# Substitutions in an antibody Fv directed at MgsR

The binder, an antibody Fv, covers a surface of the gammaproteobacterial transcriptional regulator MgsR where helices and loops meet a β-strand. The patch is rich in glutamine and threonine, interspersed with leucine and glutamate, so it offers both hydrogen-bond partners and nonpolar surface.

Target sequence: MTAILYGIKNCDTVKKARRFLENNNINYQFHDFRQEGISTQLITGWCQLTSWENLLNKRSRTYRELADSIKNNINETSIIQLVCEQPTLIKRPVLSYQGQLYIGYSDKEYQEIFSHA

Starting Fv sequence: VH: EVQLLESGGGLVQPGGSLRLSCAASGFTFSKYQMSWVRQAPGKGLEWVSSISARGSRTYYADSVKGRFTISRDNSKNTLYLQMNSLRAEDTAVYYCARDEVNDIPGAYYMGVWGQGTTVTVSS VL: QAVLTQPASLSASPGASASLTCTLRSGYNVGLNIMYWYQQKPGSPPQYLLRYDLDGSKQQGSGVPSRFSGSKDASANAGILLISGLQSEDEADYYCMINKQMVFVFGGGTKLTVL

The two are predicted to dock like this:
């Protein structure tokens, strides 16, 4: 199964993740949220693998600029629409590999994920 | 041909322990998530536990958390289920299953099943 | 209350169609869940039949006849397994399943009798 890395091209953690994958000769596809967007099917599928709360980047400017009425009523249904409209609400990077999702980047975690690749 | 062969079932008293094994052949075991699913006599299917391809993530049904431990040895192509503190309601046929995944995230299902091994918890 | 509810039994005639329902408990939305279906014949392990994906696409298991199909009924909050052109070998137990955050939940199963 081919790894897919999701994120924003210019994000520092995304750049670190891409550098790791390339330096270790891992075959992967990059999905840029700004170029390709996020489909409802993709985010709904991710919510089958992890909680929507775990996906949400509450530290983003995008999240902080949401109206309080929206922030206070986020749920599994509403987050799908919000993220499709504003992909920067999602933590990044997201790595899809061997049927698992890995959110964020750390050298240690990526070394463990790919230690047997 | 893909094959999954369970073993280690038997009769055990309540409070006892048992370790199930599932020998895998015909595929690259280390690339697949694996599951245990059980079926009590005359009852429906109940998912028990799953383990990621690398063994780094494990998942358990609430009914077995704290009592059962899923593990794998990828060098031996073998999946394990350690069952402790067994109860009468754990009596079932235990199936080993290979989980399938495709390009759509969240599309997990048990695609290949073993024939099962029977666990009877009885005093 | 069970997460997935299936009728315990259903009977239908050879050549007819059977519609097997799998109803999600309040708090779950059939439109946000992939519905998976399994068949189990007496003395055998379950076998994967098909799934009805989030985008409405269907994925048939290997060797599963095209007369098996899936759908969803949003108003009933239910997945549906349709078996058309019923044959005697379709007599079996049928289970629905969903996967939520790597927790798999099966329905109680429906025994289909072909009379």
């Amino acid at each position: 199964m081919t790894a897919i890395l999701y994120g924003i091209k210019n994000c520092d953690t995304v750049k670190k993740a891409r550098r790791f994958l390339e330096n270790n000769n891992i075959n992967y596809q990059f999905h840029d949220f700004r170029q390709e967007g996020i489909s409802t099917q993709l985010i709904t599928g991710w919510c089958q693998l992890t909680s929507w709360e775990n996906l949400l980047n509450k530290r983003s400017r995008t999240y902080r600029e949401l109206a309080d009425s929206i922030k206070n009523n986020i749920n599994e249904t509403s987050i799908i629409q919000l993220v499709c409209e504003q992909p920067t609400l999602i933590k990044r990077p997201v790595l899809s590999y061997q049927g698992q999702l890995y959110i964020g980047y750390s050298d240690k975690e990526y070394q463990e994920i790919f230690s047997h690749a | 041909e893909v094959q999954l062969l369970e073993s280690g079932g038997g009769l055990v008293q309540p409070g006892g322990s048992l370790r199930l094994s599932c020998a895998a052949s015909g595929f690259t075991f280390s690339k697949y998530q694996m599951s245990w699913v059980r079926q009590a006599p005359g009852k429906g299917l109940e998912w028990v536990s799953s383990i990621s391809a690398r063994g780094s993530r494990t998942y358990y049904a609430d009914s077995v958390k704290g009592r059962f431990t899923i593990s794998r040895d990828n060098s031996k192509n073998t999946l394990y289920l350690q069952m402790n503190s067994l109860r009468a309601e754990d009596t079932a046929v235990y199936y080993c299953a290979r989980d399938e995944v495709n390009d759509i995230p969240g599309a997990y299902y048990m695609g290949v099943w073993g024939q099962g091994t029977t666990v009877t918890v009885s005093s | 209350q069970a997460v997935l509810t299936q009728p315990a039994s259903l009977s239908a005639s050879p050549g007819a169609s059977a519609s097997l329902t799998c109803t999600l408990r309040s708090g779950y939305n059939v439109g946000l869940n992939i519905m998976y279906w399994y068949q189990q014949k007496p003395g055998s392990p379950p076998q994967y039949l098909l799934r009805y994906d989030l985008d409405g696409s269907k994925q048939q298991g290997s060797g599963v006849p095209s007369r098996f199909s899936g759908s969803k009924d949003a108003s009933a909050n239910a997945g549906i397994l349709l078996i058309s052109g019923l044959q005697s070998e379709d007599e079996a137990d049928y289970y629905c399943m969903i996967n939520k955050q790597m927790v798999f939940v099966f329905g109680g199963g429906t025994k289909l009798t072909v009379l």

Binder residues are marked HC (heavy chain) or LC (light chain), and unmarked residues belong to the target. Numbering runs sequentially along each chain and follows no antibody scheme. All structures and outcomes here are computed, and none has been checked by experiment. Each trial modifies the current lead, the best design so far, and is judged against it.

1. LC L32R puts a positive charge in CDR-L1. The starting design cannot be placed reliably on MgsR, so the leucine's partners are unknown. Against the target, the LC L32R form is predicted to perform worse than the current lead and is set aside. Its placement is also uncertain, leaving no contacts to explain the result.

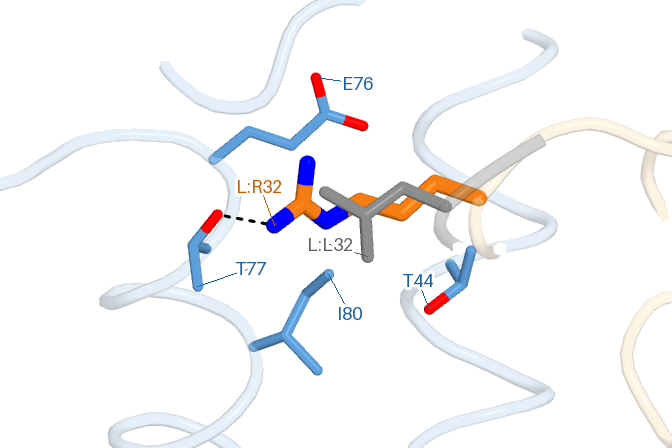
LC L32R near target T44, E76, T77 and I80, with the old side chain in gray, the new one in orange and target residues in blue. These views use one predicted model apiece and draw its polar contacts as dashes; the text goes by what most predictions agree on, which may be fewer bonds.

2. HC R57F exchanges a CDR-H2 arginine, whose contacts are likewise undefined, for an aromatic ring. This variant is dropped, as it is predicted to bind worse. Phenylalanine lacks arginine's charge and side-chain hydrogen-bond donors, but without a dependable structure the cause stays open.

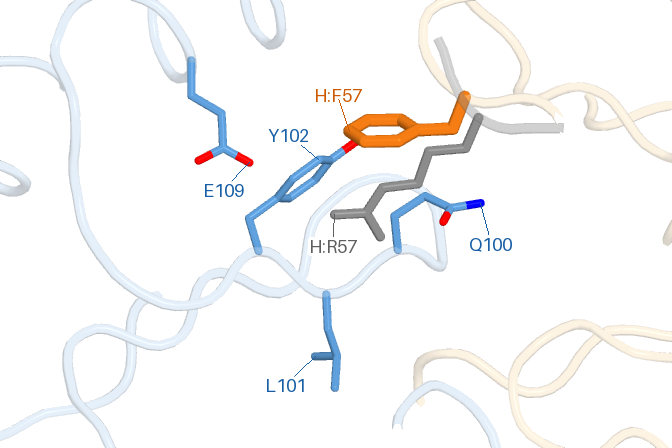
HC R57F with target Q100, L101, Y102 and E109.

3. HC Y108N/LC L32Q introduces amides into CDR-H3 and CDR-L1, at positions with no assignable contacts. The binder bearing this pair outperforms the current lead in the prediction and replaces it. The complex is now defined: HC N108 hydrogen-bonds to the backbone of G99, while LC Q32 rests against T77 and hydrogen-bonds to it. Amides plausibly suit these polar partners, although neither substitution can be credited alone.

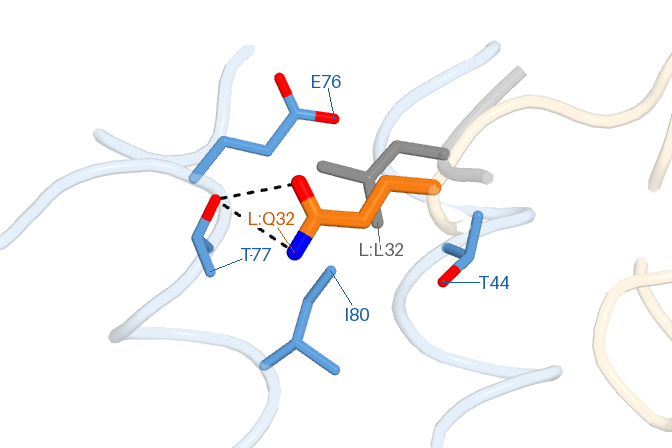
LC L32Q with target T44, E76, T77 and I80.

4. HC K31Y/R57Y replaces two basic residues with tyrosine. HC K31, in CDR-H1, only grazes Q98, whereas HC R57 lies against Q100 and Y102 and hydrogen-bonds to Q100 and the L101 backbone. Against the target, this form is computed to perform far worse than the current lead and is discarded. No reliable binding position remains. Loss of the arginine's hold on the strand is the likelier cause, though the two changes are not separated.

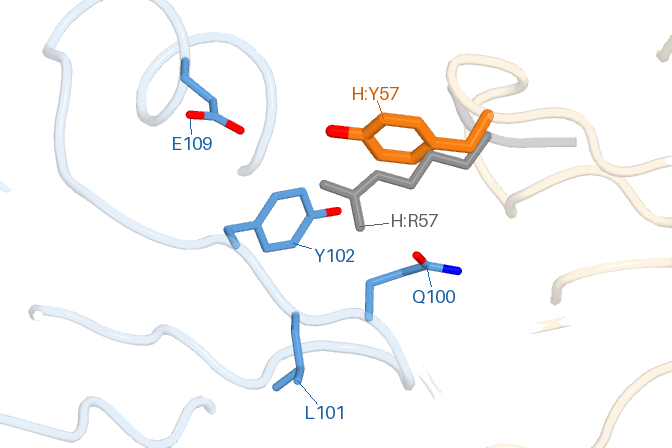
HC R57Y beside target Q100, L101, Y102 and E109.

5. HC R54F/LC Q32R alters a CDR-H2 arginine that touches I113 and bonds to its backbone, together with the glutamine that meets T77. The variant is dropped, with far worse predicted binding. Its contacts cannot be assigned. Both original residues make hydrogen bonds, and disturbing either could contribute.

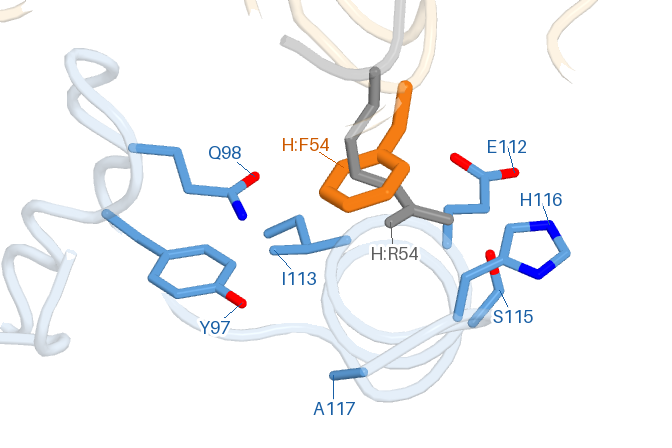
HC R54F among target Y97, Q98, E112, I113 and H116.

6. LC L54V shortens a CDR-L2 side chain that rests on T44. The binder bearing it is predicted to perform like the current lead, which stays in place. LC V54 still meets T44 and also contacts Q41, suggesting that either aliphatic residue can cover this part of the helix.

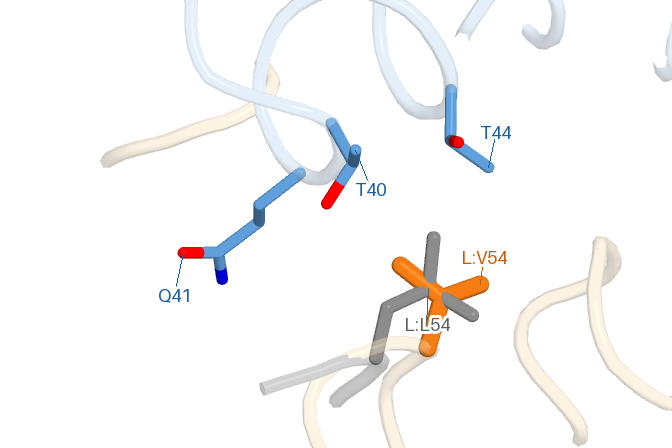
LC L54V with target T40, Q41 and T44.

7. HC R54G/LC M102G removes two side chains. HC R54 contacts I113, and LC M102, in CDR-L3, lies against L49 while sharing a main-chain hydrogen bond with Q48. Against the target, the double-glycine form is expected to perform far worse than the current lead and is not kept. It has no dependable pose. Lost packing or greater loop flexibility could be responsible, at either site.

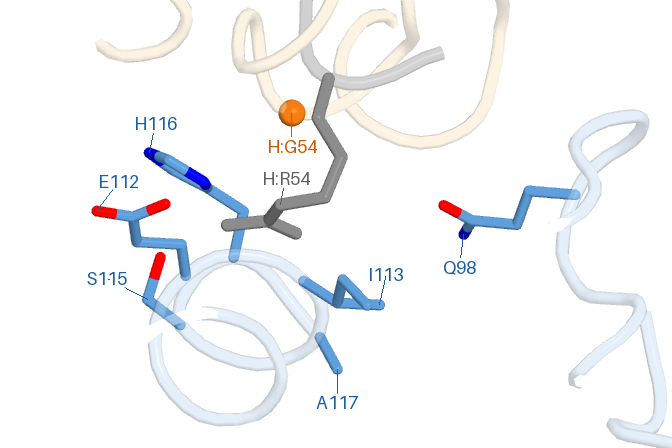
HC R54G near target Q98, E112, I113 and H116.

8. HC K31N/Y59R changes the lysine that brushes Q98 and a CDR-H2 tyrosine that hydrogen-bonds to Q100. This variant is rejected, its modelled binding being far worse. The Fv can no longer be positioned with confidence. Since the lysine makes so little contact, replacing the tyrosine is the more plausible cause, though this is unproven.

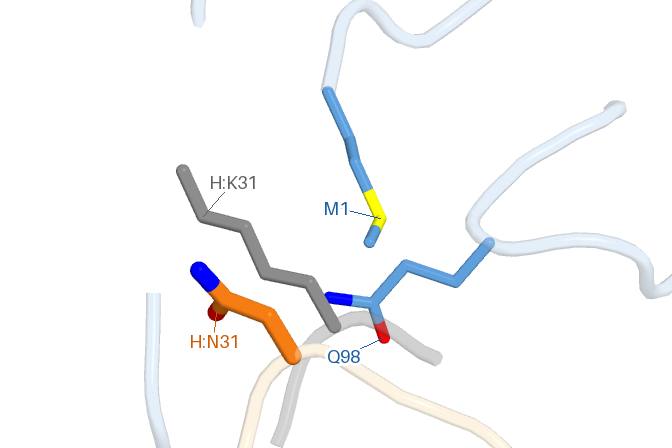
HC K31N with target M1 and Q98.

9. HC R54S puts a small hydroxyl-bearing residue in place of the arginine that contacts I113. The binder bearing it is predicted to outperform the current lead and takes over. HC S54 gives up I113 and only skims E112, but HC R57 gains a salt bridge with E109 and HC Y59 now presses against Q100. Serine may let CDR-H2 settle onto the strand, without the bulk of phenylalanine or the flexibility of glycine.

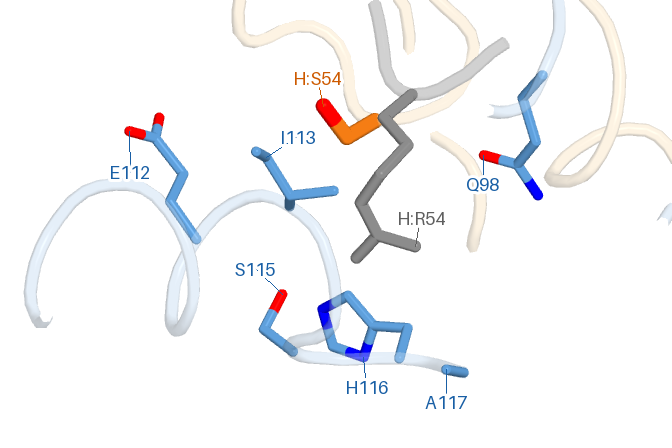
HC R54S near target Q98, E112, I113 and H116.

10. HC R57K/G106N alters the arginine that engages Q100, L101, Y102 and E109, plus a CDR-H3 glycine in light contact with G45, Q48 and L49. Against the target, this form is predicted to perform far worse than the current lead and is set aside. Its pose is uncertain. Lysine keeps the charge but lacks arginine's flat array of hydrogen-bond donors, and asparagine may crowd the helix. Either could explain the decline.

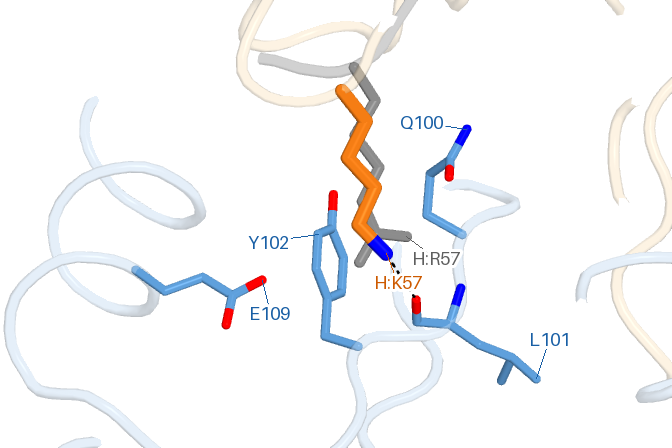
HC R57K with target Q100, L101, Y102 and E109.

11. LC N33F/N99L replaces asparagines in CDR-L1 and CDR-L3, both scarcely touching Q48, with hydrophobic residues. This variant is kept as the new lead, since it is predicted to bind better. LC L99 now packs against Q48, LC F33 remains marginal, and HC N108 loses its bond to G99. Leucine may cover the glutamine's methylene groups better, but an indirect contribution from phenylalanine cannot be excluded.

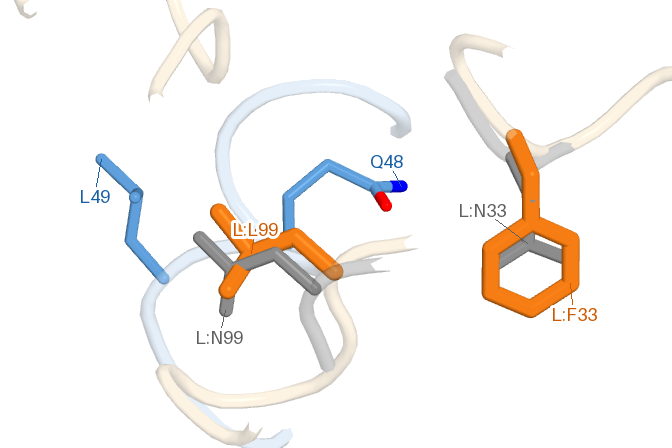
LC N33F/N99L with target Q48 and L49.

12. HC R57A/LC L99K truncates the arginine, which in this lead contacts Q100, L101 and Y102, and places a charge where leucine meets Q48. The binder bearing the pair underperforms the current lead by a wide margin in the prediction and is discarded. No trustworthy complex emerges. Alanine cannot supply the arginine's hydrogen bonds, and lysine may pack less well than leucine, so both sites may suffer.

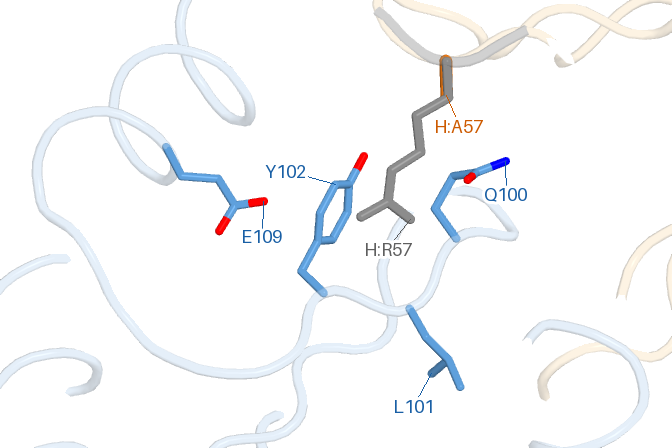
HC R57A, laid onto the earlier design's pose, with target Q100, L101, Y102 and E109.

13. LC D55L/M102T changes a CDR-L2 aspartate resting on Q41 and the methionine that meets Q48 and L49. Against the target, this form is computed to perform far worse than the current lead and is not retained. Its placement is too uncertain to show why. Leucine may be a poor match for the polar Q41, or β-branched threonine may distort the CDR-L3 backbone.

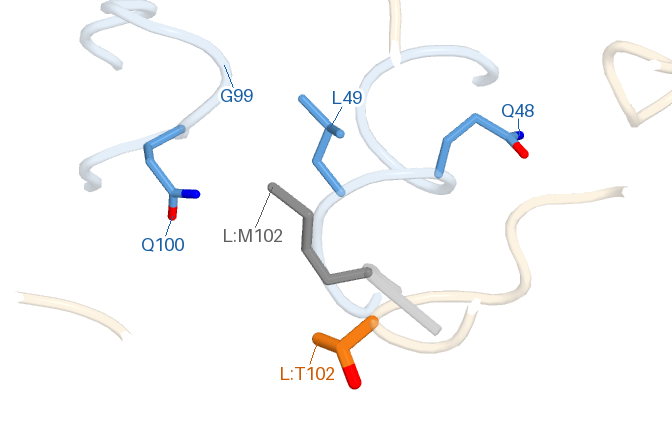
LC M102T, laid onto the earlier design's pose, with target Q48, L49, G99 and Q100.

14. LC Q32R/M102G replaces the glutamine that now hydrogen-bonds to T77 and, through its backbone, to Q48, along with the methionine lying on L49. The variant brings no predicted gain or loss, and the current lead stands. LC R32 keeps those bonds and adds packing with T44 and I80. LC G102 loses L49 but preserves its main-chain bond to Q48. Elsewhere, HC V101 reaches M1 and HC N108 regains G99, so new contacts may offset the lost one. Both substitutions appeared earlier in poorer variants, which suggests that their effects depend on the surrounding sequence, or that the changes at HC 54 drove the declines in trials 5 and 7.

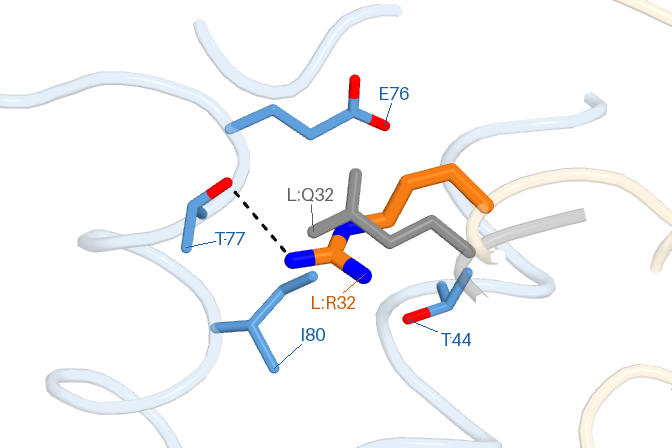
LC Q32R with target T44, E76, T77 and I80.

The best design overall is that of trial 11, carrying HC R54S/Y108N and LC L32Q/N33F/N99L. It ranks far above the start in predicted binding, and its interface is modelled with moderate confidence.

Final Fv sequence: VH: EVQLLESGGGLVQPGGSLRLSCAASGFTFSKYQMSWVRQAPGKGLEWVSSISASGSRTYYADSVKGRFTISRDNSKNTLYLQMNSLRAEDTAVYYCARDEVNDIPGANYMGVWGQGTTVTVSS VL: QAVLTQPASLSASPGASASLTCTLRSGYNVGQFIMYWYQQKPGSPPQYLLRYDLDGSKQQGSGVPSRFSGSKDASANAGILLISGLQSEDEADYYCMILKQMVFVFGGGTKLTVL

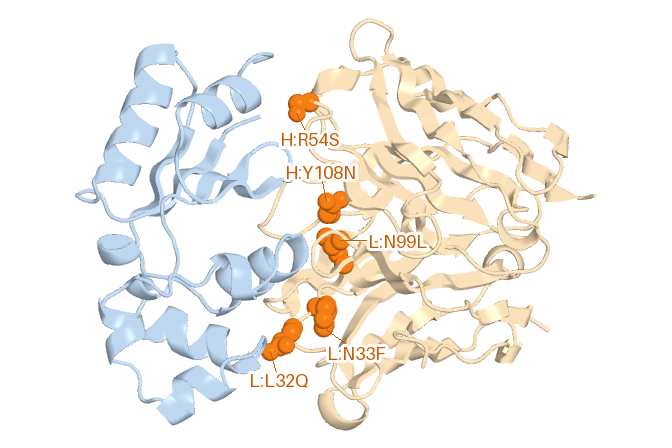
The whole final complex, with the target in pale blue, the binder in pale orange and side chains that differ from the start as orange spheres.

The predictions favor a binder that holds two parts of MgsR. On the strand from Q100 to Y102, they favor arginine at HC 57 and tyrosine at HC 59, which join HC Q33 in bonding to Q100, with a small serine nearby at HC 54. Around Q48, LC Q101 and LC M102 supply main-chain hydrogen bonds, while LC K100 pairs with E76. The preferred designs also have amides at HC 108 and LC 32 and hydrophobic residues at LC 33 and LC 99, each supported only as a pair. Leucine or valine serves at LC 54.

The clearest change to avoid is replacing HC R57: every variant lacking it is predicted to bind worse, even with lysine there. Phenylalanine or glycine at HC 54, arginine at HC 59, asparagine at HC 106, lysine at LC 99 and LC D55L/M102T also warrant caution, although each was assessed only in combination.